# Tuning a minibinder against a Bacillota Smr domain

The target, an Smr domain-containing protein from Bacillota (possibly just one domain of it): MTEYRHGSVVELDIHGETRESAMHLLTHWLSHTPADVQEVRVIHGCHGGTVLRDMVRRQLKHPRIASKLITLNPGETRLILKKG

The starting design, a 78-residue minibinder: SREEKKEGIEDFYDEVADLLEDPDLMEEKTALKQIEDARKLLRLAKRLGSRRLIRKVRRLIRMLKRFVRRERRKRRRQ

Folding the sequences together gives this model.
């Protein structure tokens, strides 16, 4: 999993991870992210299948997530975080 | 392709509708953004000539607007 931060927005690229590994990595990351991070852009892709996309959009739950934004870019999902 | 565009509209509907069933995963600002995107998909559904998809997207917009009104009422009480 690759991480890039710009201000209060963090980009997490999980492209190429298995569903189970990505779920674990995301859950662990969300549990340890600084309180000043307001948004996570999860880059999961959409070619070759929808397993990661479905996990992020439909299966992932965590108390730090305030809402999910389903964007028109099928390769990404935006997680809006609760203030920590 | 035309079929891929239709599938994209269906997926958006299903994914956003799922979020609306869990009030812990939707908030006013994200619902407002979802309405904006749904309006773009409504225009696409019209270009594709699909009455079924037009109805689905209009229904989704109504659901999102109802959510926004409910959230605004909660805020006005406290």
């Amino acid at each position: 999993m690759t991480e890039y931060r710009h201000g209060s927005v963090v980009e997490l690229d999980i492209h190429g991870e298995t569903r189970e590994s990505a779920m674990h990595l995301l859950t662990h990351w969300l549990s340890h992210t600084p309180a000043d991070v307001q948004e996570v852009r999860v880059i999961h892709g959409c070619h070759g299948g929808t397993v990661l996309r479905d996990m992020v959009r439909r299966q992932l739950k965590h108390p730090r997530i305030a809402s999910k934004l389903i964007t028109l870019n099928p390769g990404e999902t935006r997680l809006i975080l609760k203030k920590g | 392709s035309r079929e891929e565009k239709k599938e994209g509209i269906e997926d958006f509907y299903d994914e956003v509708a799922d979020l609306l069933e869990d009030p812990d995963l939707m908030e006013e600002k994200t619902a407002l953004k979802q309405i904006e995107d749904a309006r773009k998909l409504l225009r696409l559904a019209k270009r594709l000539g699909s009455r079924r998809l037009i109805r689905k997207v209009r229904r989704l917009i109504r659901m999102l607007k109802r959510f926004v009104r409910r959230e605004r009422r909660k805020r006005r009480r406290q």

The site centres on a target strand, Ala66 to Leu69, and the following loop, which carries Ile70 and Leu72. A nearby target helix presents Arg53, Asp54, Arg57 and Arg58. The binder meets this surface with its first two helices and the loop between them.

All structures and outcomes here are computed, and none has been checked by experiment. Each step mutates the running best, initially the starting design, and only a predicted gain is carried forward.

## Around the target's Ile70

Problem: What does L19W do in the binder's first helix?

Solution: It brings a large predicted loss. Leu19 rests against the target's Lys68 and Ile70, whereas the tryptophan variant cannot be placed reliably. The bulky ring probably does not fit the space that leucine fills.

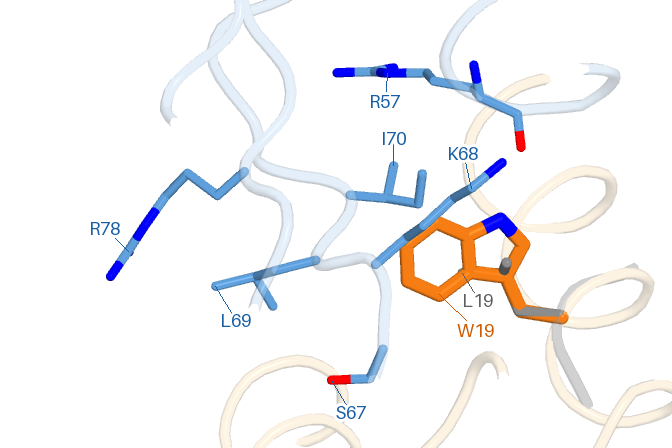
L19W laid onto the earlier pose near target Lys68 and Ile70, with the old side chain gray, the new one orange and target residues blue. Only one of the repeated predictions is pictured each time, with dashes for its possible hydrogen bonds; the text follows the consensus of the predictions, so the two can differ.

Problem: How does Q34L fare in the second helix?

Solution: The variant is much less likely to bind, by the model. Gln34 lies against the target's Leu69 and Ile70, seemingly good company for leucine, yet no dependable pose emerges. The polar amide may matter in a way the contacts do not show.

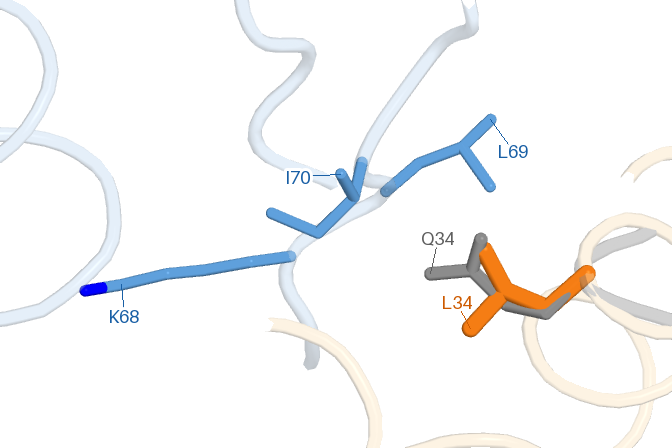
Q34L laid onto the earlier pose, beside target Lys68, Leu69 and Ile70.

Problem: What about Q34I at the same position?

Solution: This too is predicted to destabilize the complex greatly. Glutamine's fit against target Leu69 and Ile70 again gives way to an uncertain pose, suggesting that hydrophobicity cannot substitute for its shape or polarity.

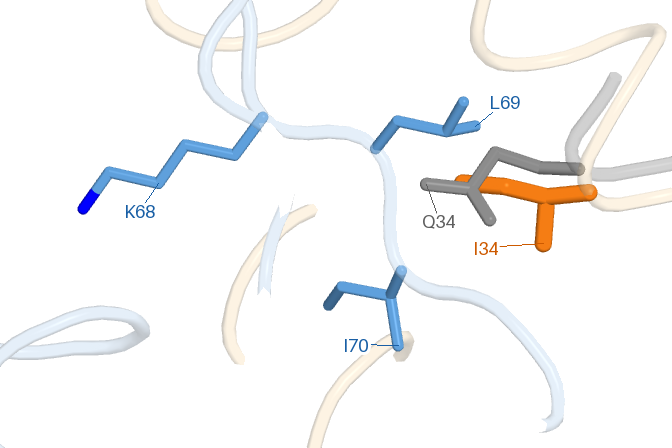
Q34I beside target Lys68, Leu69 and Ile70.

## The binder's loop and first helix

Problem: What happens when E27D shortens an acidic side chain in the loop?

Solution: The result is a large predicted loss. Glu27 both hydrogen-bonds to the target's Ser67 and packs against it, while Asp27 keeps only the bond. With one methylene fewer, aspartate may bring its charge to the strand without enough carbon surface to nestle there.

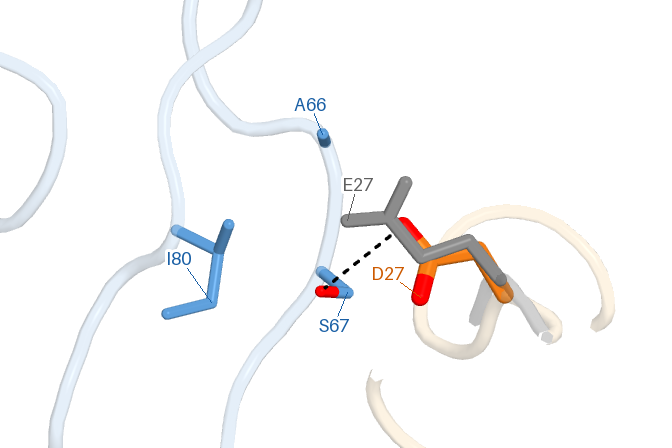
E27D with target Ala66, Ser67 and Ile80.

Problem: What comes of D18T, which removes a charge from the first helix?

Solution: It gives a predicted gain and becomes the running best. Asp18 forms a salt bridge with the target's Arg58, which Thr18 only grazes, and the binder's Phe12 picks up contact with target Thr71. Exposed salt bridges often contribute little because water competes for both charges, though that alone does not explain a gain.

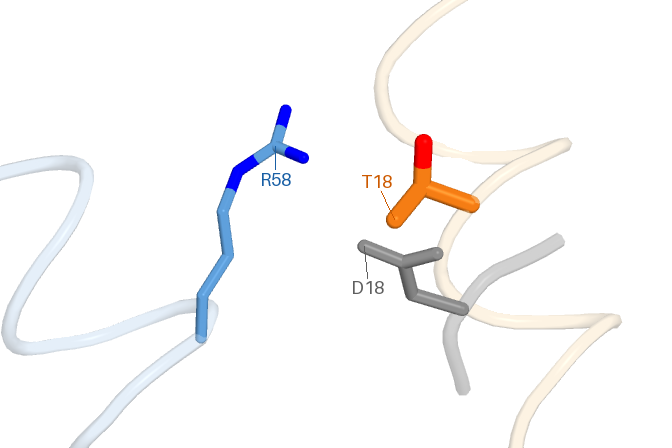
D18T next to target Arg58.

Problem: How do G8F in the first helix and L25Y in the loop fare together?

Solution: The pair is predicted to stabilize the complex, and both join Thr18 in the running best. Gly8 has no lasting contact, but Phe8 reaches the target's Leu72 and Pro74. Tyr25 keeps leucine's packing and backbone hydrogen bond with target Lys68. It also lies against Lys61, Ile65 and Ser67 and hydrogen-bonds to the backbone of His62.

The binder's Phe12 lets go of target Thr71. Both rings plausibly help by covering more surface, but this step cannot divide the credit.

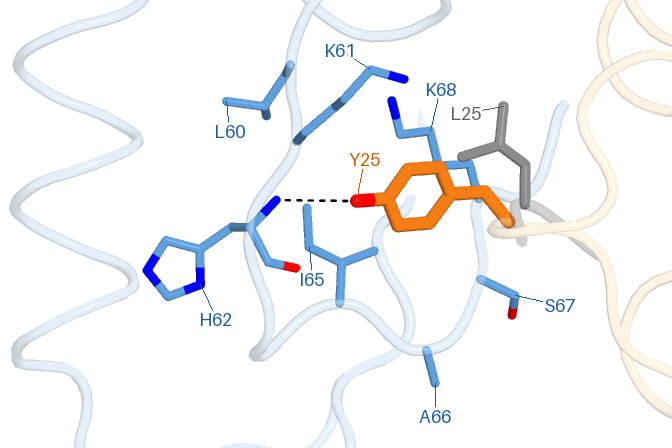
L25Y among target Lys61, His62, Ile65, Ser67 and Lys68.

Problem: What is the effect of E15S, midway along the first helix?

Solution: Binding becomes far less likely, by the model. In the running best, Glu15 forms salt bridges with the target's Arg53, Arg57 and Arg58 and touches Ile70, though it sits near the like-charged Asp54. Ser15 instead contacts Leu69 and Ile70 and hydrogen-bonds to the Ile70 backbone.

The pose shifts. The binder's Glu7 and Asp11 now pair with target Arg58, and its Phe8 trades Pro74 for Ile70. Binder Phe12 loses Leu72, and Val16 loses Ile70. Glu15 therefore seems to hold the helix in register against the arginines.

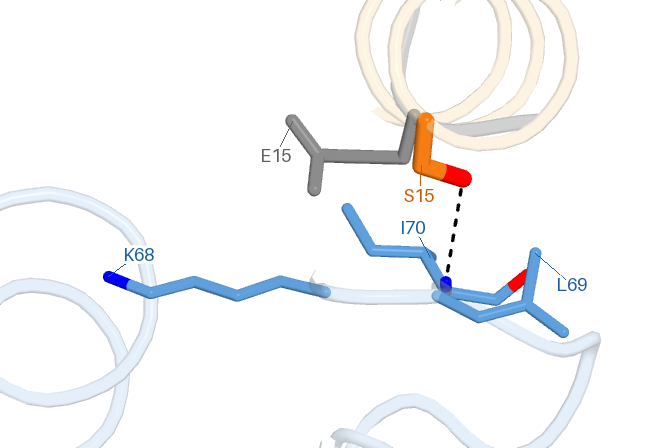
E15S with the old binder laid onto the new pose, near target Lys68, Leu69 and Ile70.

## Along the target strand and out to Leu72

Problem: What if T18D restores the first helix's aspartate while E27I changes the loop?

Solution: The prediction is essentially unchanged, so the running best stays. Asp18 regains its salt bridge to target Arg58, and Ile27 packs against target Ser67 without glutamate's hydrogen bond. Ser67 bonds instead to the binder's Thr30 and the backbone of Tyr25, while losing its packing with Tyr25. These new bonds may compensate. The tie also cautions against treating Thr18 as essential.

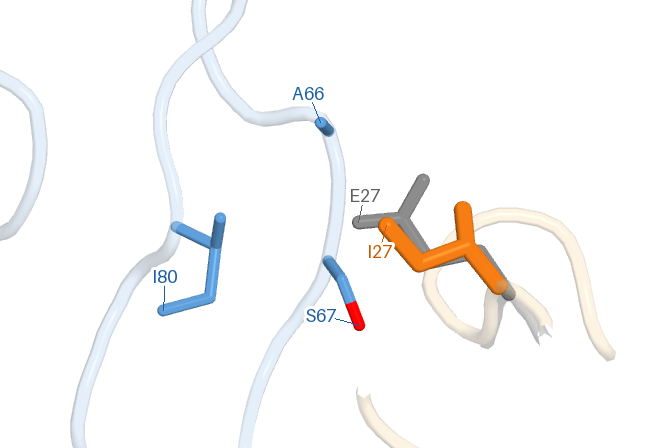
E27I beside target Ala66, Ser67 and Ile80.

Problem: How does the second helix take D37S?

Solution: Predicted binding holds level. Ser37 touches the target's Leu72 just as Asp37 does, so this contact appears not to need a charge.

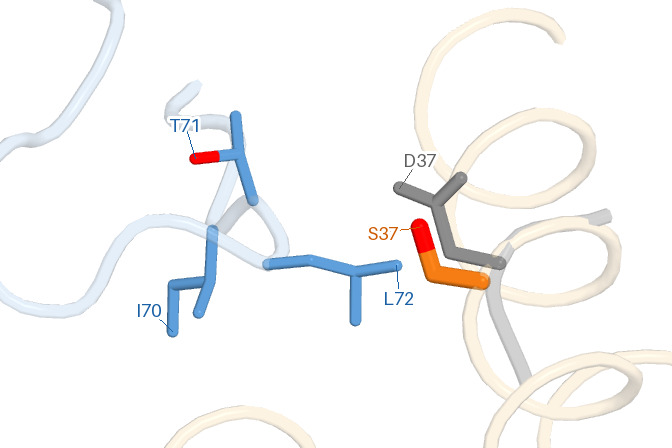
D37S near target Ile70, Thr71 and Leu72.

Problem: What does E27I do when paired with R76A in the third helix?

Solution: There is neither a predicted gain nor a loss. Binder position 76 makes no sustained contact as arginine or alanine. Ile27 again keeps the packing against target Ser67, which again bonds to binder Thr30 and swaps Tyr25 packing for a backbone bond. Glutamate's own hydrogen bond looks replaceable.

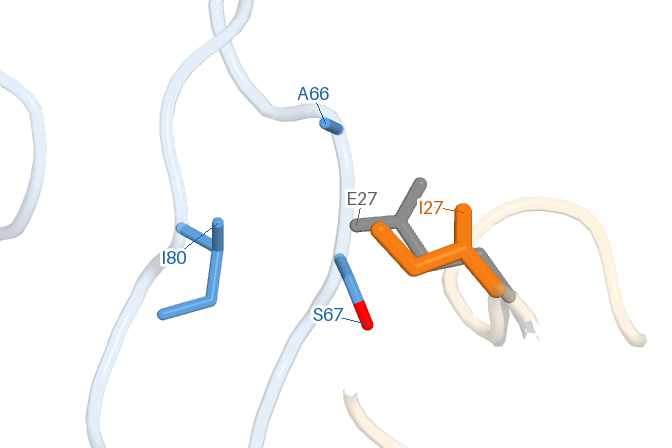
E27I facing target Ala66, Ser67 and Ile80.

Problem: And what about a ring at that loop position, with E27H?

Solution: It is predicted to destabilize the complex. His27 contacts the target's Ala66 and Ser67, and its hydrogen bond goes to the Ala66 backbone instead of Ser67. The binder's Thr30 loses its packing with Ser67, so the ring may disturb the close fit around that serine.

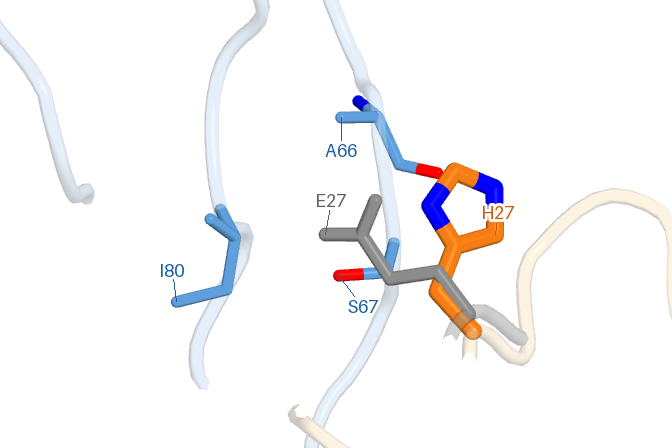
E27H with target Ala66, Ser67 and Ile80.

Problem: What follows from Y25F in the loop plus L41A in the second helix?

Solution: The design is about as likely to bind as before, by the model. Phe25 keeps target Lys61 and Lys68, including the backbone bond, and adds Arg58, but gives up His62, Ile65 and Ser67. Unlike leucine, Ala41 hardly reaches target Leu72. The binder's Asp37 also loses Leu72, while its Thr30 gains a hydrogen bond to Ser67. Unless the changes offset each other, neither the tyrosine hydroxyl nor Leu41 seems crucial.

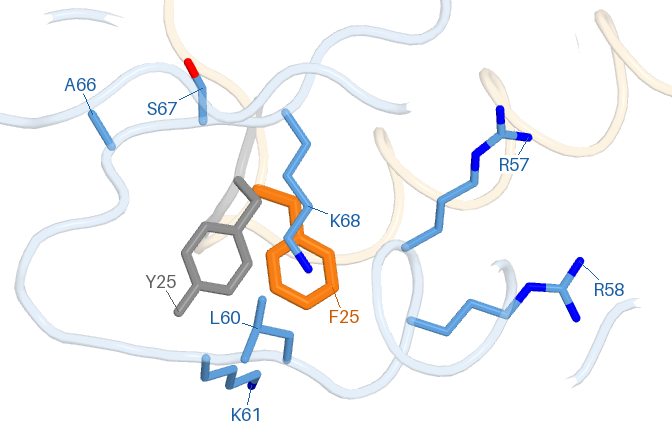
Y25F among target Arg58, Lys61, Ser67 and Lys68.

## Where the loop meets the second helix

Problem: Does K29R, early in the second helix, change anything?

Solution: The predicted stability hardly moves. Lys29 brushes the target's Ile80, and Arg29 extends that faint contact to Ala66 and Leu81. The binder's Glu27 also gains contact with Ala66. Position 29 is probably too peripheral for this swap to matter.

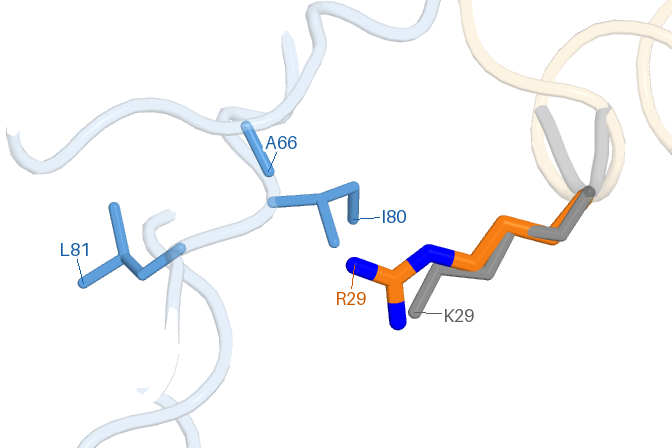
K29R near target Ala66, Ile80 and Leu81.

Problem: What does T30D do one residue along?

Solution: It causes a large predicted loss. Asp30 retains threonine's contacts with the target's Ser67 and Leu69 and even adds a hydrogen bond to Ser67. However, the binder's Glu27 loses both its bond and its packing there. The neighbouring carboxylates may repel each other, and partly burying a new charge may add to the cost.

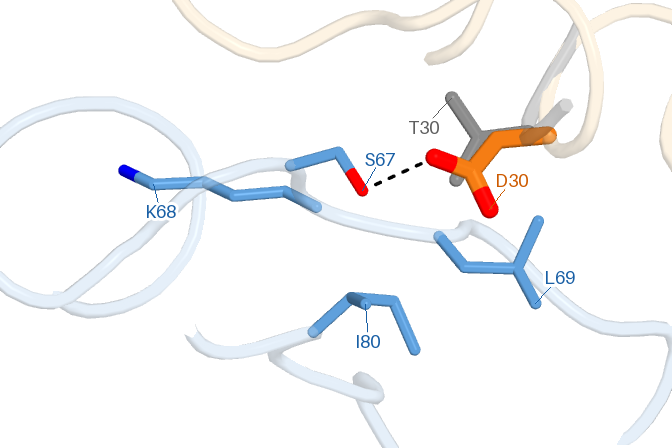
T30D with target Ser67, Lys68, Leu69 and Ile80.

Problem: How does the loop respond to the longer acid of D24E?

Solution: The step is neutral in the prediction. Asp24 only skims the target's Ala66, whereas Glu24 forms a salt bridge with Lys61. As at position 18, an ion pair at the edge appears to be worth little.

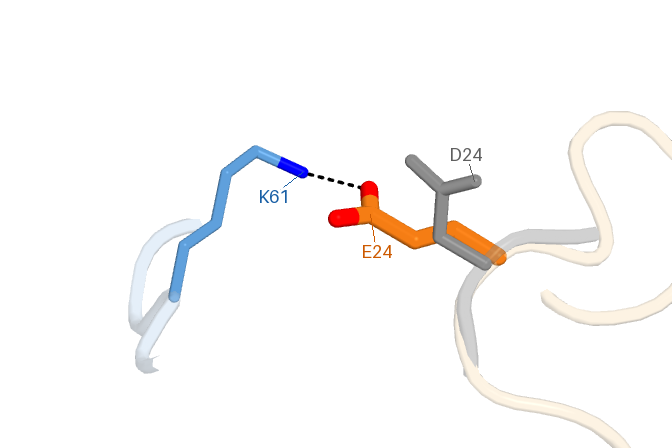
D24E next to target Lys61.

## The target's Leu69 to Pro74 stretch

Problem: What happens with F8W in the first helix and Q34F in the second?

Solution: Together they are predicted to destabilize the complex severely. Trp8 keeps the target's Leu72 and Pro74 and adds a hydrogen bond to the Leu72 backbone, while Phe34 keeps Leu69 and Ile70. The binder's Glu27 gains target Ala66, but its Glu15 and Val16 both lose Ile70. Larger rings may pry the first helix away. The earlier losses at position 34 make Q34F a suspect, although F8W cannot be cleared.

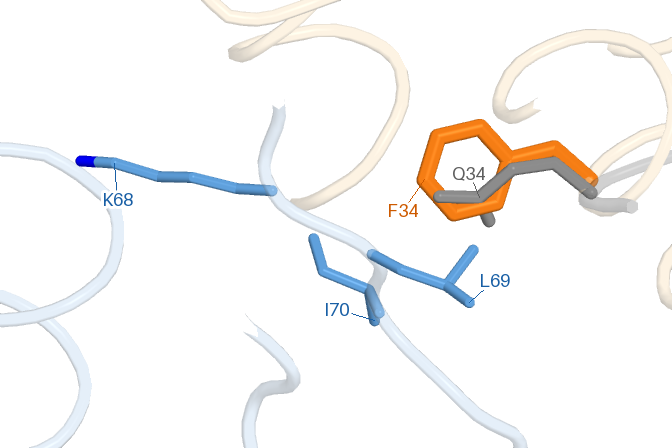
Q34F beside target Lys68, Leu69 and Ile70.

## The whole interface

The overall best carries G8F, D18T and L25Y, a large predicted gain over the start, with a confidently modelled interface.

Its sequence: SREEKKEFIEDFYDEVATLLEDPDYMEEKTALKQIEDARKLLRLAKRLGSRRLIRKVRRLIRMLKRFVRRERRKRRRQ

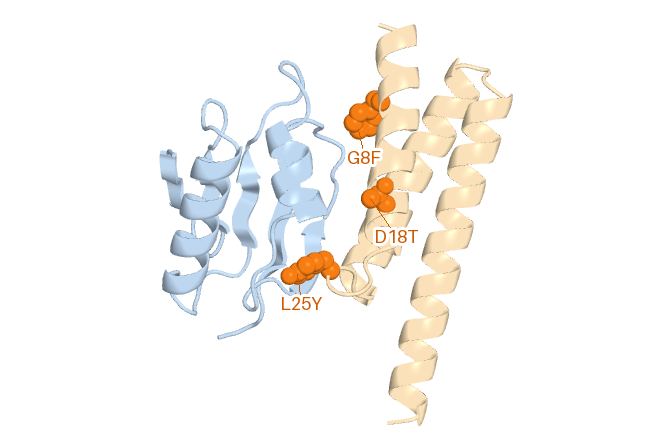
The final complex, with the target pale blue, the binder pale orange and the side chains from G8F, D18T and L25Y as orange spheres.

The predictions favor a binder that covers the target's Ile70, Leu72 and Pro74 with well-fitted hydrophobic side chains: Phe8, Phe12, Val16 and Leu19. They also favor Glu15 facing the target's arginines, Gln34 over Leu69 and Ile70, and an aromatic residue at 25 whose backbone pairs with Lys68. The benefit of the rings at 8 and 25 is seen only in combination.

Around the target's Ser67, the model prefers Thr30 with either glutamate or isoleucine at 27. Threonine suits position 18, and binder positions 24, 29, 37 and 41 tolerate the swaps tried. The changes to avoid, by the same predictions, are tryptophan at 19, hydrophobic replacements at 34, serine at 15, aspartate or histidine at 27, and aspartate at 30. A new hydrogen bond or salt bridge is no promise of a predicted gain, especially when neighbouring residues lose their packing.